# Designing a minibinder against RaiA

The target is ribosome-associated translation inhibitor RaiA from Cytophagia, or possibly one domain of it. The site is an exposed strand and a neighbouring lysine-rich helix.

Target sequence: MKLIIESPKLDLRESTEEVVEQKFRKLEKLFDKIDKCEIVIKKEPKGLIDKFFVEAKLFVPGNVLFAKENADSFESAANEVALDLESQLRKYKDKLYEKRM

Starting binder: SEIEVTESETVELPNGKTTTVYHYVIYFDEEGKNSVSLNANEDEDGDVSIFAYKPDATVEKEGDTYYLVYDGNRVELPSLAELEALQ

Co-folded model of the target and the binder:
């Protein structure tokens, strides 16, 4: 699948980008007809600490799946988003196969 | 239970049709500690698509009405028109 990562106003380390990318690449193993995955990564101050936001759009036949989370690191936020998308993708596949019966 | 629409966005589906996706949260307590996040939009066929983020939450359809089943609760979900009005 095509994977696009955007990090406006951020200069991500390549190692961070690779870790994030790998979490979303796992979704291809669950469903081989994903068109693309668009990921936006943001860092925002929240009081005395930074919060890291990851949001993703997963484009599938006939629909789009969404998730967004924040955490104390990009890796943790990306992991939560990927798990949310995995859950939605499993439910999407169940509905897709029901329609083809 | 309380409903909060947190944002919406318009996206283009793979077939070129556009859809508005509503992001919202249903709270099951006043402290905001027990909640379920959801997305709702029309798919390419014009059918309502609703997904809950939690694996142990189920979305059920009864006639033209959708319900969230979670943690021993069954809550009627808003329509797309109601979500549009809430933002």
């Amino acid at each position: 699948m095509k994977l696009i990562i955007e990090s406006p106003k951020l200069d991500l380390r390549e190692s961070t980008e690779e870790v994030v990318e790998q979490k979303f690449r796992k979704l291809e193993k669950l469903f081989d007809k994903i068109d693309k995955c668009e990921i936006v990564i943001k860092k925002e101050p929240k009081g005395l600490i930074d919060k890291f936001f990851v949001e993703a759009k997963l484009f599938v036949p006939g629909n789009v799946l969404f998730a967004k989370e924040n955490a104390d690191s990009f890796e943790s936020a990306a992991n939560e988003v990927a798990l949310d998308l995995e859950s939605q993708l499993r439910k999407y596949k169940d509905k897709l196969y029901e329609k083809r019966m | 239970s309380e409903i909060e629409v947190t944002e919406s966005e318009t996206v283009e589906l793979p077939n070129g049709k556009t859809t508005t996706v509503y992001h919202y949260v249903i709270y099951f307590d006043e402290e905001g500690k027990n909640s379920v996040s959801l997305n709702a939009n029309e798919d390419e066929d014009g059918d309502v698509s609703i997904f809950a983020y939690k694996p142990d939450a189920t979305v059920e359809k009864e006639g033209d009405t959708y319900y969230l089943v979670y943690d021993g609760n069954r809550v009627e979900l808003p329509s797309l028109a109601e979500l549009e009005a809430l933002q």

All structures and binding outcomes here are computed, and none has been measured. Each step makes substitutions in the best binder so far, called the parent, and is compared with it.

## Step 1

Problem: Binder L13 touches target N63 and V64, T19 has no steady partner, and F51 lies against target L65, Q88, K91 and Y92. Do L13→H, T19→M and F51→I weaken or strengthen the grip?

Solution: Neither; the predicted grip is essentially unchanged, and the parent stays. H13 hydrogen-bonds to the target backbone and M19 reaches target N63, while I51 loses target L65 and Y92. Gains may offset losses.

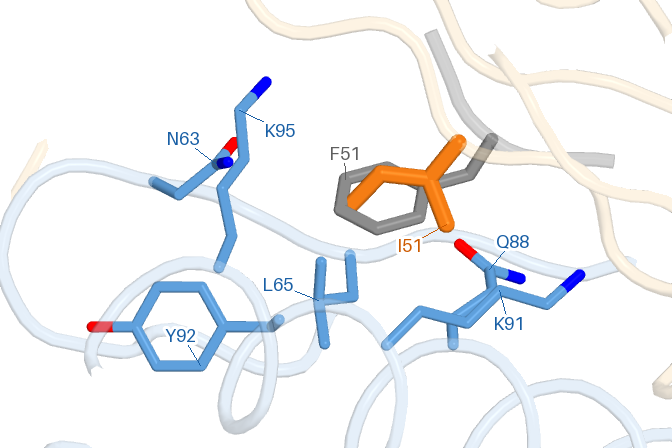
F51→I near target L65, Q88, K91 and Y92, with the old side chain gray, the new orange and the target blue. Each close-up shows one of several predicted models, with close polar atoms joined by dashes; the description keeps to bonds found in a majority of the models.

## Step 2

Problem: Binder E44 forms a backbone hydrogen bond with target G62, S49 bonds to target N63, and F51 sits as before. Would dropping E44→P, S49→D and F51→M mean missing a better binder?

Solution: No; predicted binding falls sharply. The pose shifts, D49 pairs with target K95, and M51 loses target L65 and Y92. P44 loses the bond to target G62, possibly because proline lacks a backbone NH, but blame cannot be apportioned.

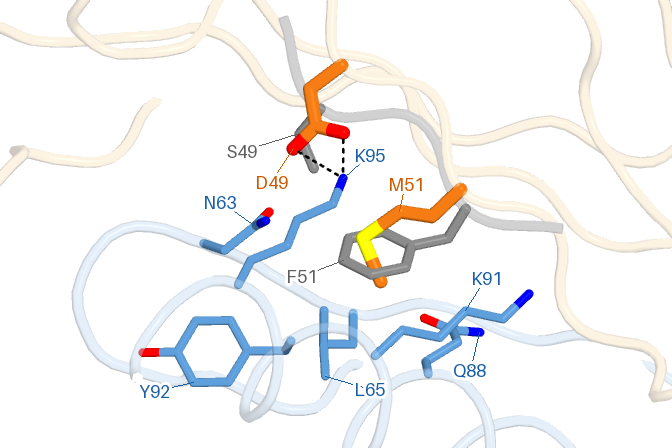
F51→M and S49→D near target N63, Y92 and K95.

## Step 3

Problem: Strand residue V25 has no steady target contact. Any benefit from V25→I?

Solution: Yes, a predicted benefit, and this becomes the parent. I25 has no steady contact either. Elsewhere, binder N39 meets target F66 and P55 meets target S87, but the contacts leave the gain largely unexplained.

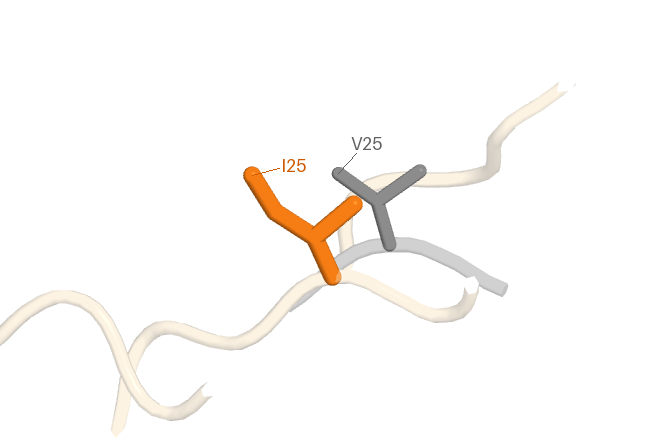
V25→I, with no target residue close enough to draw.

## Step 4

Problem: S35, on the next strand, also lacks a steady partner. Does S35→N loosen or tighten the grip?

Solution: It tightens the predicted grip and joins I25 in the parent. N35 makes no steady contact, so the reason is unclear.

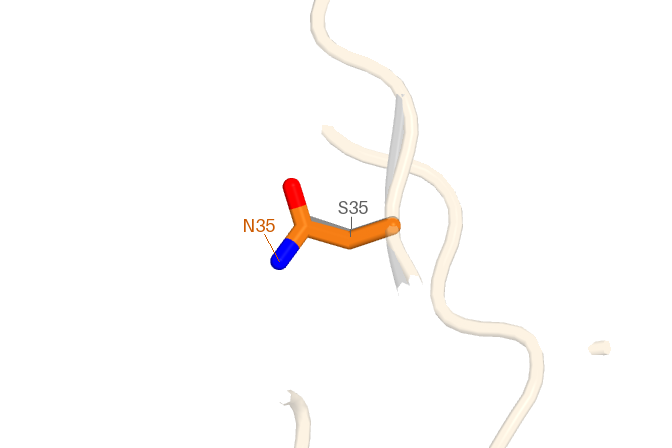
S35→N, with no target residue within drawing range.

## Step 5

Problem: Binder L13 touches target N63 and V64, D43 forms a salt bridge with target K99, and P55 rests on target S87. Would skipping L13→E, D43→S and P55→F cost us a better binder?

Solution: No; predicted binding is far worse, with no reliable placement. Losing both a nonpolar contact and a charge pair could contribute.

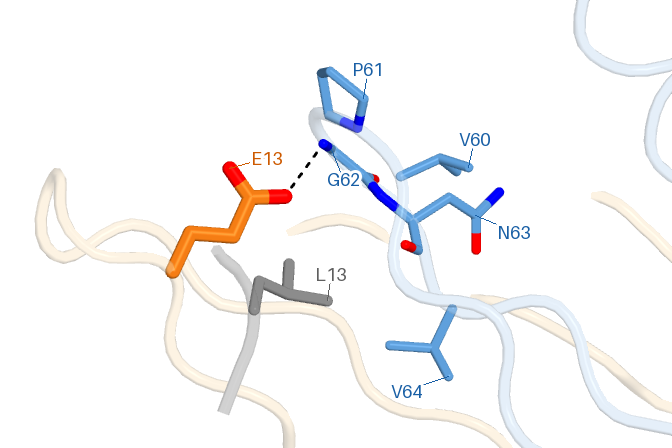
L13→E beside target V60 through V64.

## Step 6

Problem: Binder E12 grazes target F59, V21 grazes target V64, and S49 hydrogen-bonds to target N63. Any gain from E12→M, V21→A and S49→A?

Solution: None; they are a large predicted liability. No dependable complex emerges. Alanine lacks serine's bonding hydroxyl, but no single cause is isolated.

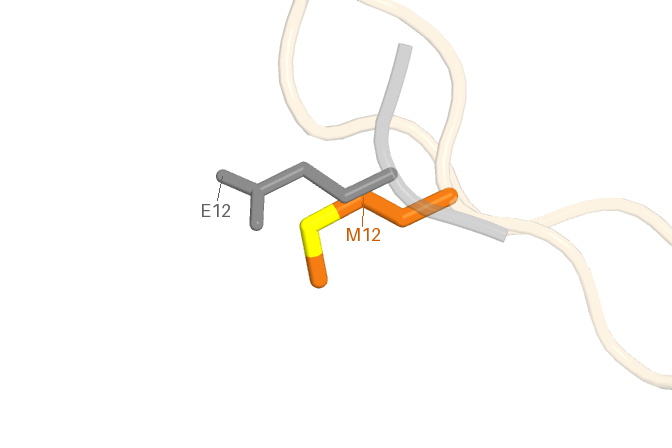
E12→M, with no target residue near enough to show.

## Step 7

Problem: Strand residue E9 forms a salt bridge with target K57. Does E9→D weaken or strengthen the hold?

Solution: It greatly weakens the predicted hold. D9 only brushes target F66, the pose moves, and binder D43 and D45 lose target K99. The shorter acid may not reach target K57 in this setting.

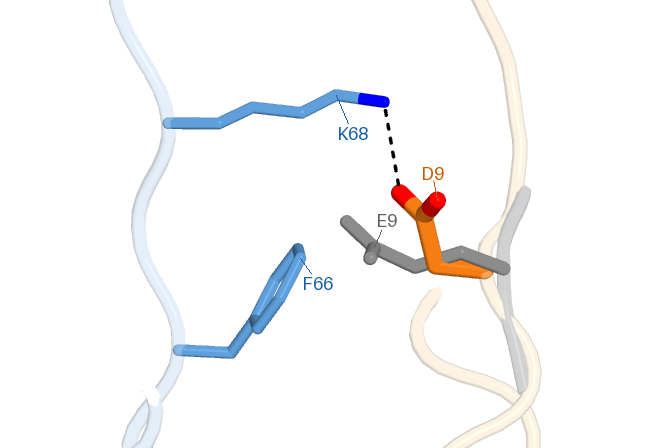
E9→D near target F66 and K68, with the old binder laid onto the new pose.

## Step 8

Problem: E9 still pairs with target K57. Would leaving out E9→V mean missing an improvement?

Solution: No; predicted binding declines, though less than with aspartate. Valine lies against target F66, which may partly offset the lost salt bridge.

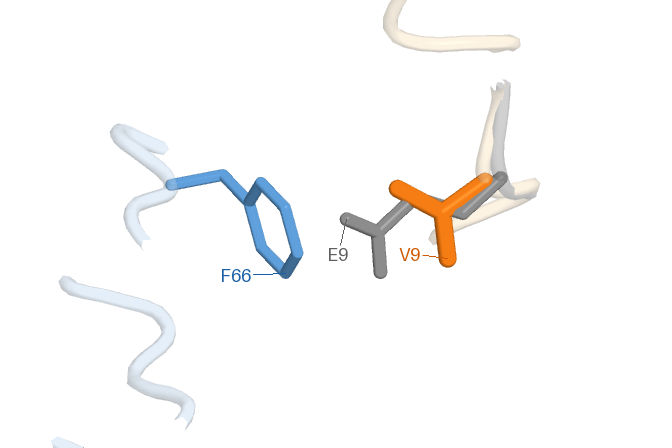
E9→V near target F66, with the old binder laid onto the new pose.

## Step 9

Problem: Binder L13 contacts target N63 and V64, V48 has no steady partner, and F51 meets target L65 and the helix. Any benefit from L13→A, V48→F and F51→Y?

Solution: None; predicted binding drops steeply. The binder has no trustworthy placement, so contacts cannot identify the cause.

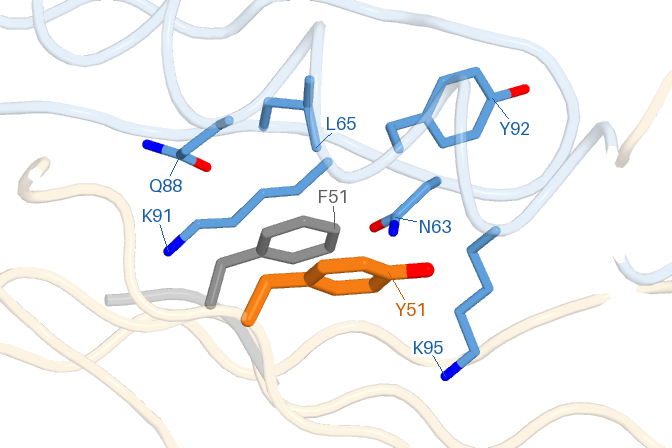
F51→Y near target L65, Q88, K91 and Y92.

## Step 10

Problem: Binder F51 nestles among target L65, Q88, K91 and Y92. What does F51→S do to the grip?

Solution: It weakens the predicted grip severely. Serine keeps only target Q88, and binder D43 and D47 lose target K99. A small polar group probably leaves this largely nonpolar patch uncovered.

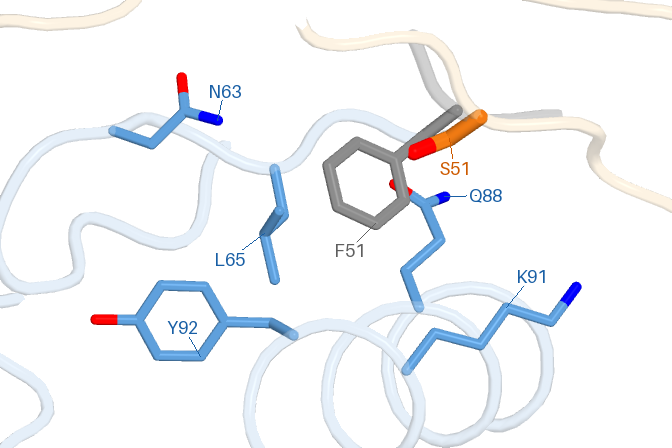
F51→S near target L65, Q88, K91 and Y92.

## Step 11

Problem: F51 occupies that same patch. If we pass over F51→Y alone, do we miss a better binder?

Solution: No; predicted binding declines. Tyrosine keeps phenylalanine's partners and adds target K95, while binder Y53 loses target F66. The hydroxyl may be awkward to accommodate, despite the extra contact.

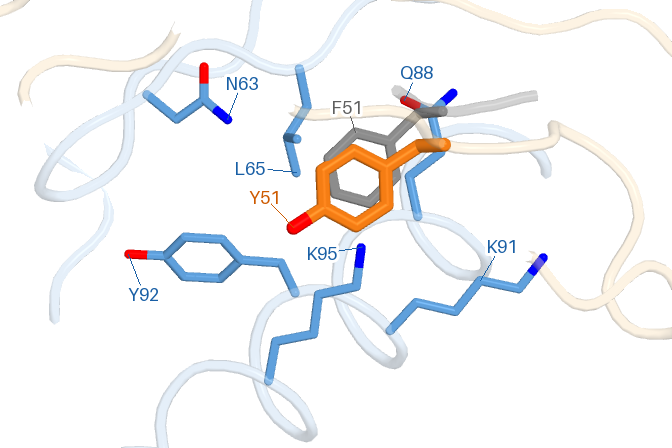
F51→Y near target L65, Y92 and K95.

## Step 12

Problem: Loop residue E44 touches target G62, backbone bonded to backbone. Any advantage in E44→R?

Solution: None; it carries a heavy predicted penalty. That bond survives, but binder F51, P55 and A57 lose helix contacts. Positive charge may be unwelcome near the target's lysines.

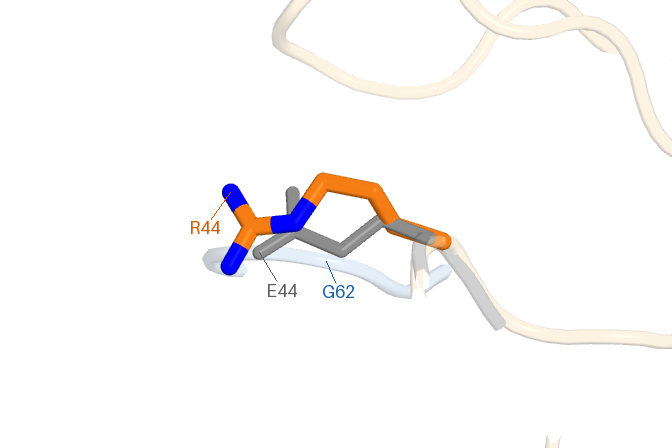
E44→R beside target G62.

## Step 13

Problem: Binder D43 touches target N63 and pairs with target K99. Does D43→L weaken or strengthen the grip?

Solution: It weakens the predicted grip greatly. Leucine keeps target N63 but cannot form a salt bridge. Binder D47 also loses target K99 and E44 loses target G62, suggesting that the acid steadies this corner.

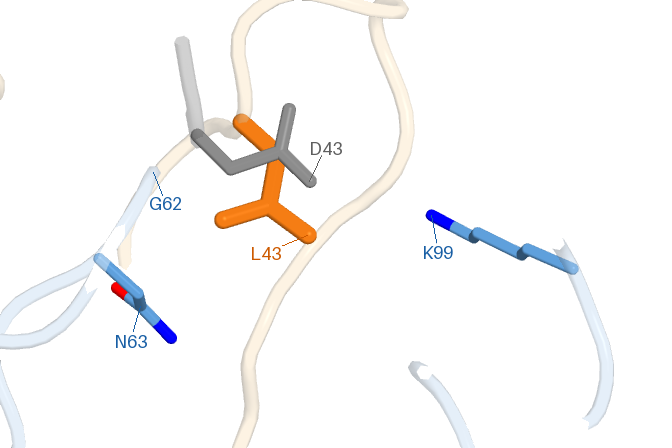
D43→L near target G62, N63 and K99.

## Step 14

Problem: Binder E9 pairs with target K57, N39 grazes target F66 and Q88, and Y53 covers target F66 and A67. Would dropping E9→D, N39→S and Y53→S mean missing a better binder?

Solution: Yes; predicted binding improves, and all three enter the parent. The pose shifts. D9 pairs with target K57 and touches F59 and V64, S39 bonds to target V64's backbone, and S53 meets target D84 and Q88. Since E9→D alone fares badly, the smaller serines may permit a seating that suits it.

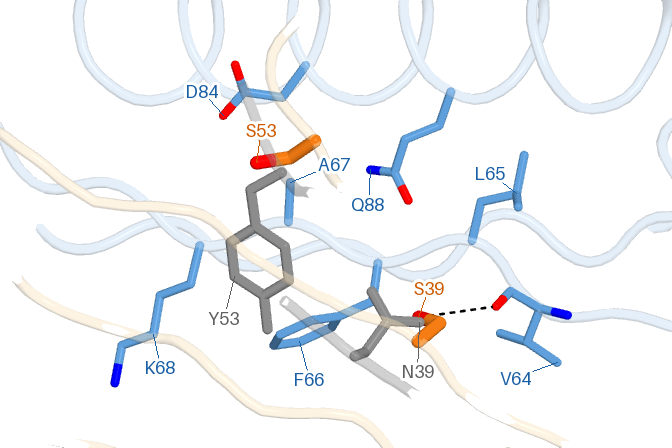
Y53→S and N39→S near target V64, F66, D84 and Q88.

## Step 15

Problem: Binder L13 now touches target G62, I25 meets target F66 and K68, and A52's backbone bonds to target K91. Any benefit from L13→E, I25→L and A52→L?

Solution: None; the predicted loss is large. E13 and L25 keep their partners, but L52 loses its bond, as do binder E7, S37 and S49. Added bulk may unsettle the fit, though no substitution is isolated.

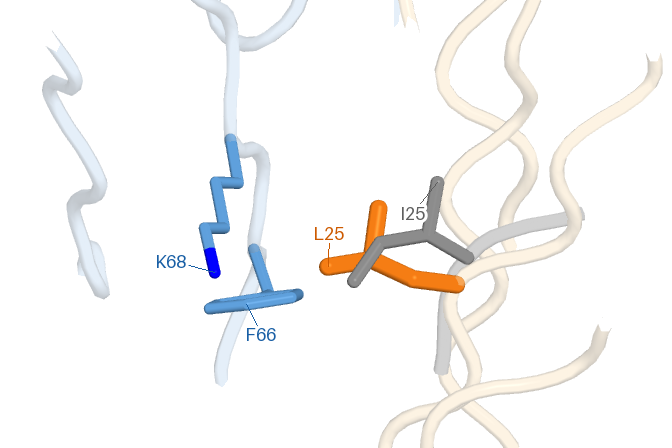
I25→L beside target F66 and K68.

## Step 16

Problem: Strand residue S37 touches target F66 and A67 and bonds to target K68's backbone. Does S37→Y loosen or tighten the hold?

Solution: It loosens the predicted hold drastically. The bond remains, but Y37 loses target A67 and binder I25 loses target F66. The ring probably crowds a close fit.

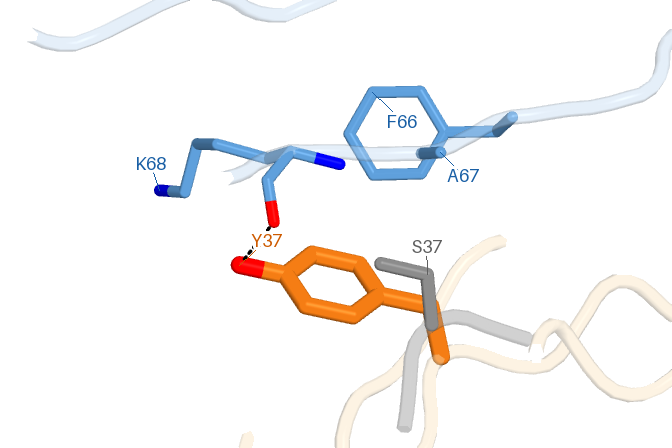
S37→Y near target F66, A67 and K68.

## Step 17

Problem: Binder F51 now contacts target L65, K91 and Y92. Would omitting F51→M forfeit an improvement?

Solution: No; predicted binding is about the same, and the parent stays. Methionine keeps those partners and adds target Q88, though some hydrogen bonds elsewhere disappear. Nonpolar bulk seems to matter more than aromaticity.

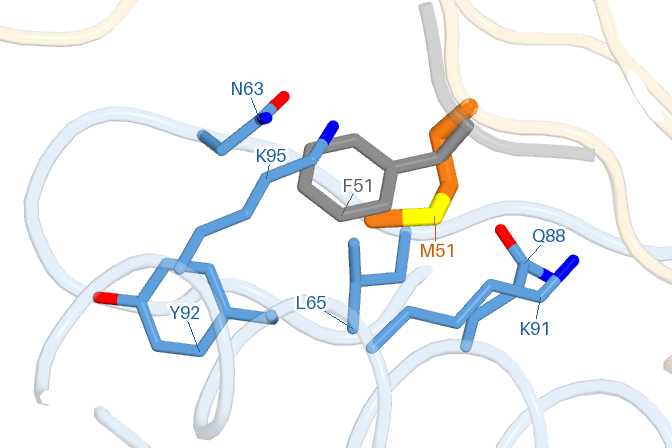
F51→M near target L65, Q88, K91 and Y92.

## Step 18

Problem: Loop residue P55 only skims target S87 and K91. Any benefit from P55→W?

Solution: No predicted benefit and no harm, so proline stays. W55 bonds to target S87 through its backbone, while binder S53 loses target Q88. The ring apparently finds little to grip.

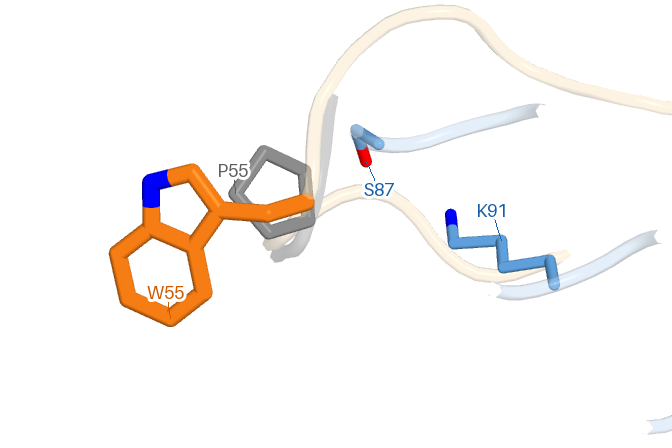
P55→W near target S87 and K91.

## Step 19

Problem: Binder D9 pairs with target K57, K54 pairs with target E69 and D84, and P55 skims the helix. Do D9→F, K54→Y and P55→Y weaken or strengthen the grip?

Solution: They weaken the predicted grip. The pose moves, F9 lies against target K57 and F66, Y54 keeps a backbone bond to target K91, and Y55 touches target R90. These contacts probably fail to replace the lost salt bridges.

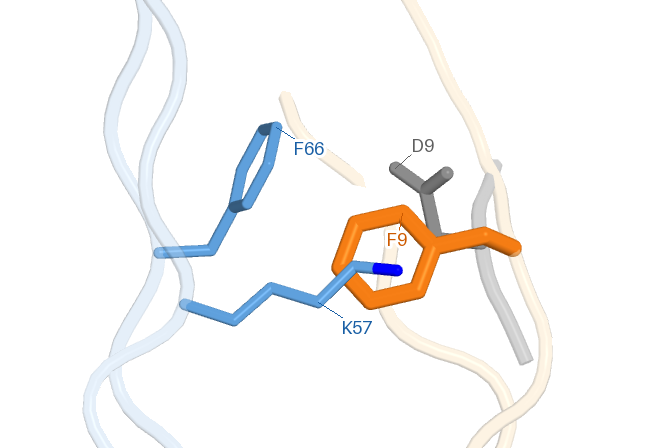
D9→F near target K57 and F66, with the old binder laid onto the new pose.

## What this target wants

The best design comes from step 14 and carries V25→I, S35→N, E9→D, N39→S and Y53→S. It is predicted to bind far better than the start, with a confidently modelled interface.

Final binder: SEIEVTESDTVELPNGKTTTVYHYIIYFDEEGKNNVSLSANEDEDGDVSIFASKPDATVEKEGDTYYLVYDGNRVELPSLAELEALQ

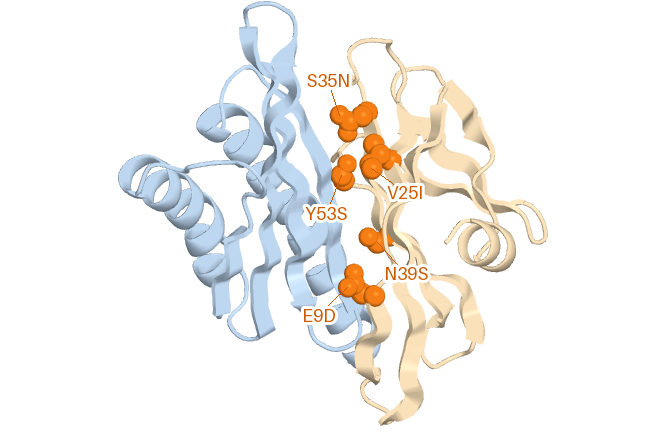
The whole final complex, target pale blue and binder pale orange, with side chains changed from the start as orange spheres.

The predictions favor a sizeable nonpolar side chain at binder 51, phenylalanine or methionine, against target L65, K91 and Y92. Along the target strand they favor a small S37 and, as a set, D9, S39 and S53. In that pose, binder I25 covers target F66 and K68, and N35 hydrogen-bonds to target E69. Complementary charges accompany the best fit: binder D9 with target K57, E4 with target K68, K33 with target E80, and K54 with target E69 and D84.

They disfavor serine or tyrosine at binder 51, tyrosine at 37, and E9→D on its own. In the earlier pose, they also disfavor replacing the acids at binder 43 and 44 with leucine and arginine, respectively.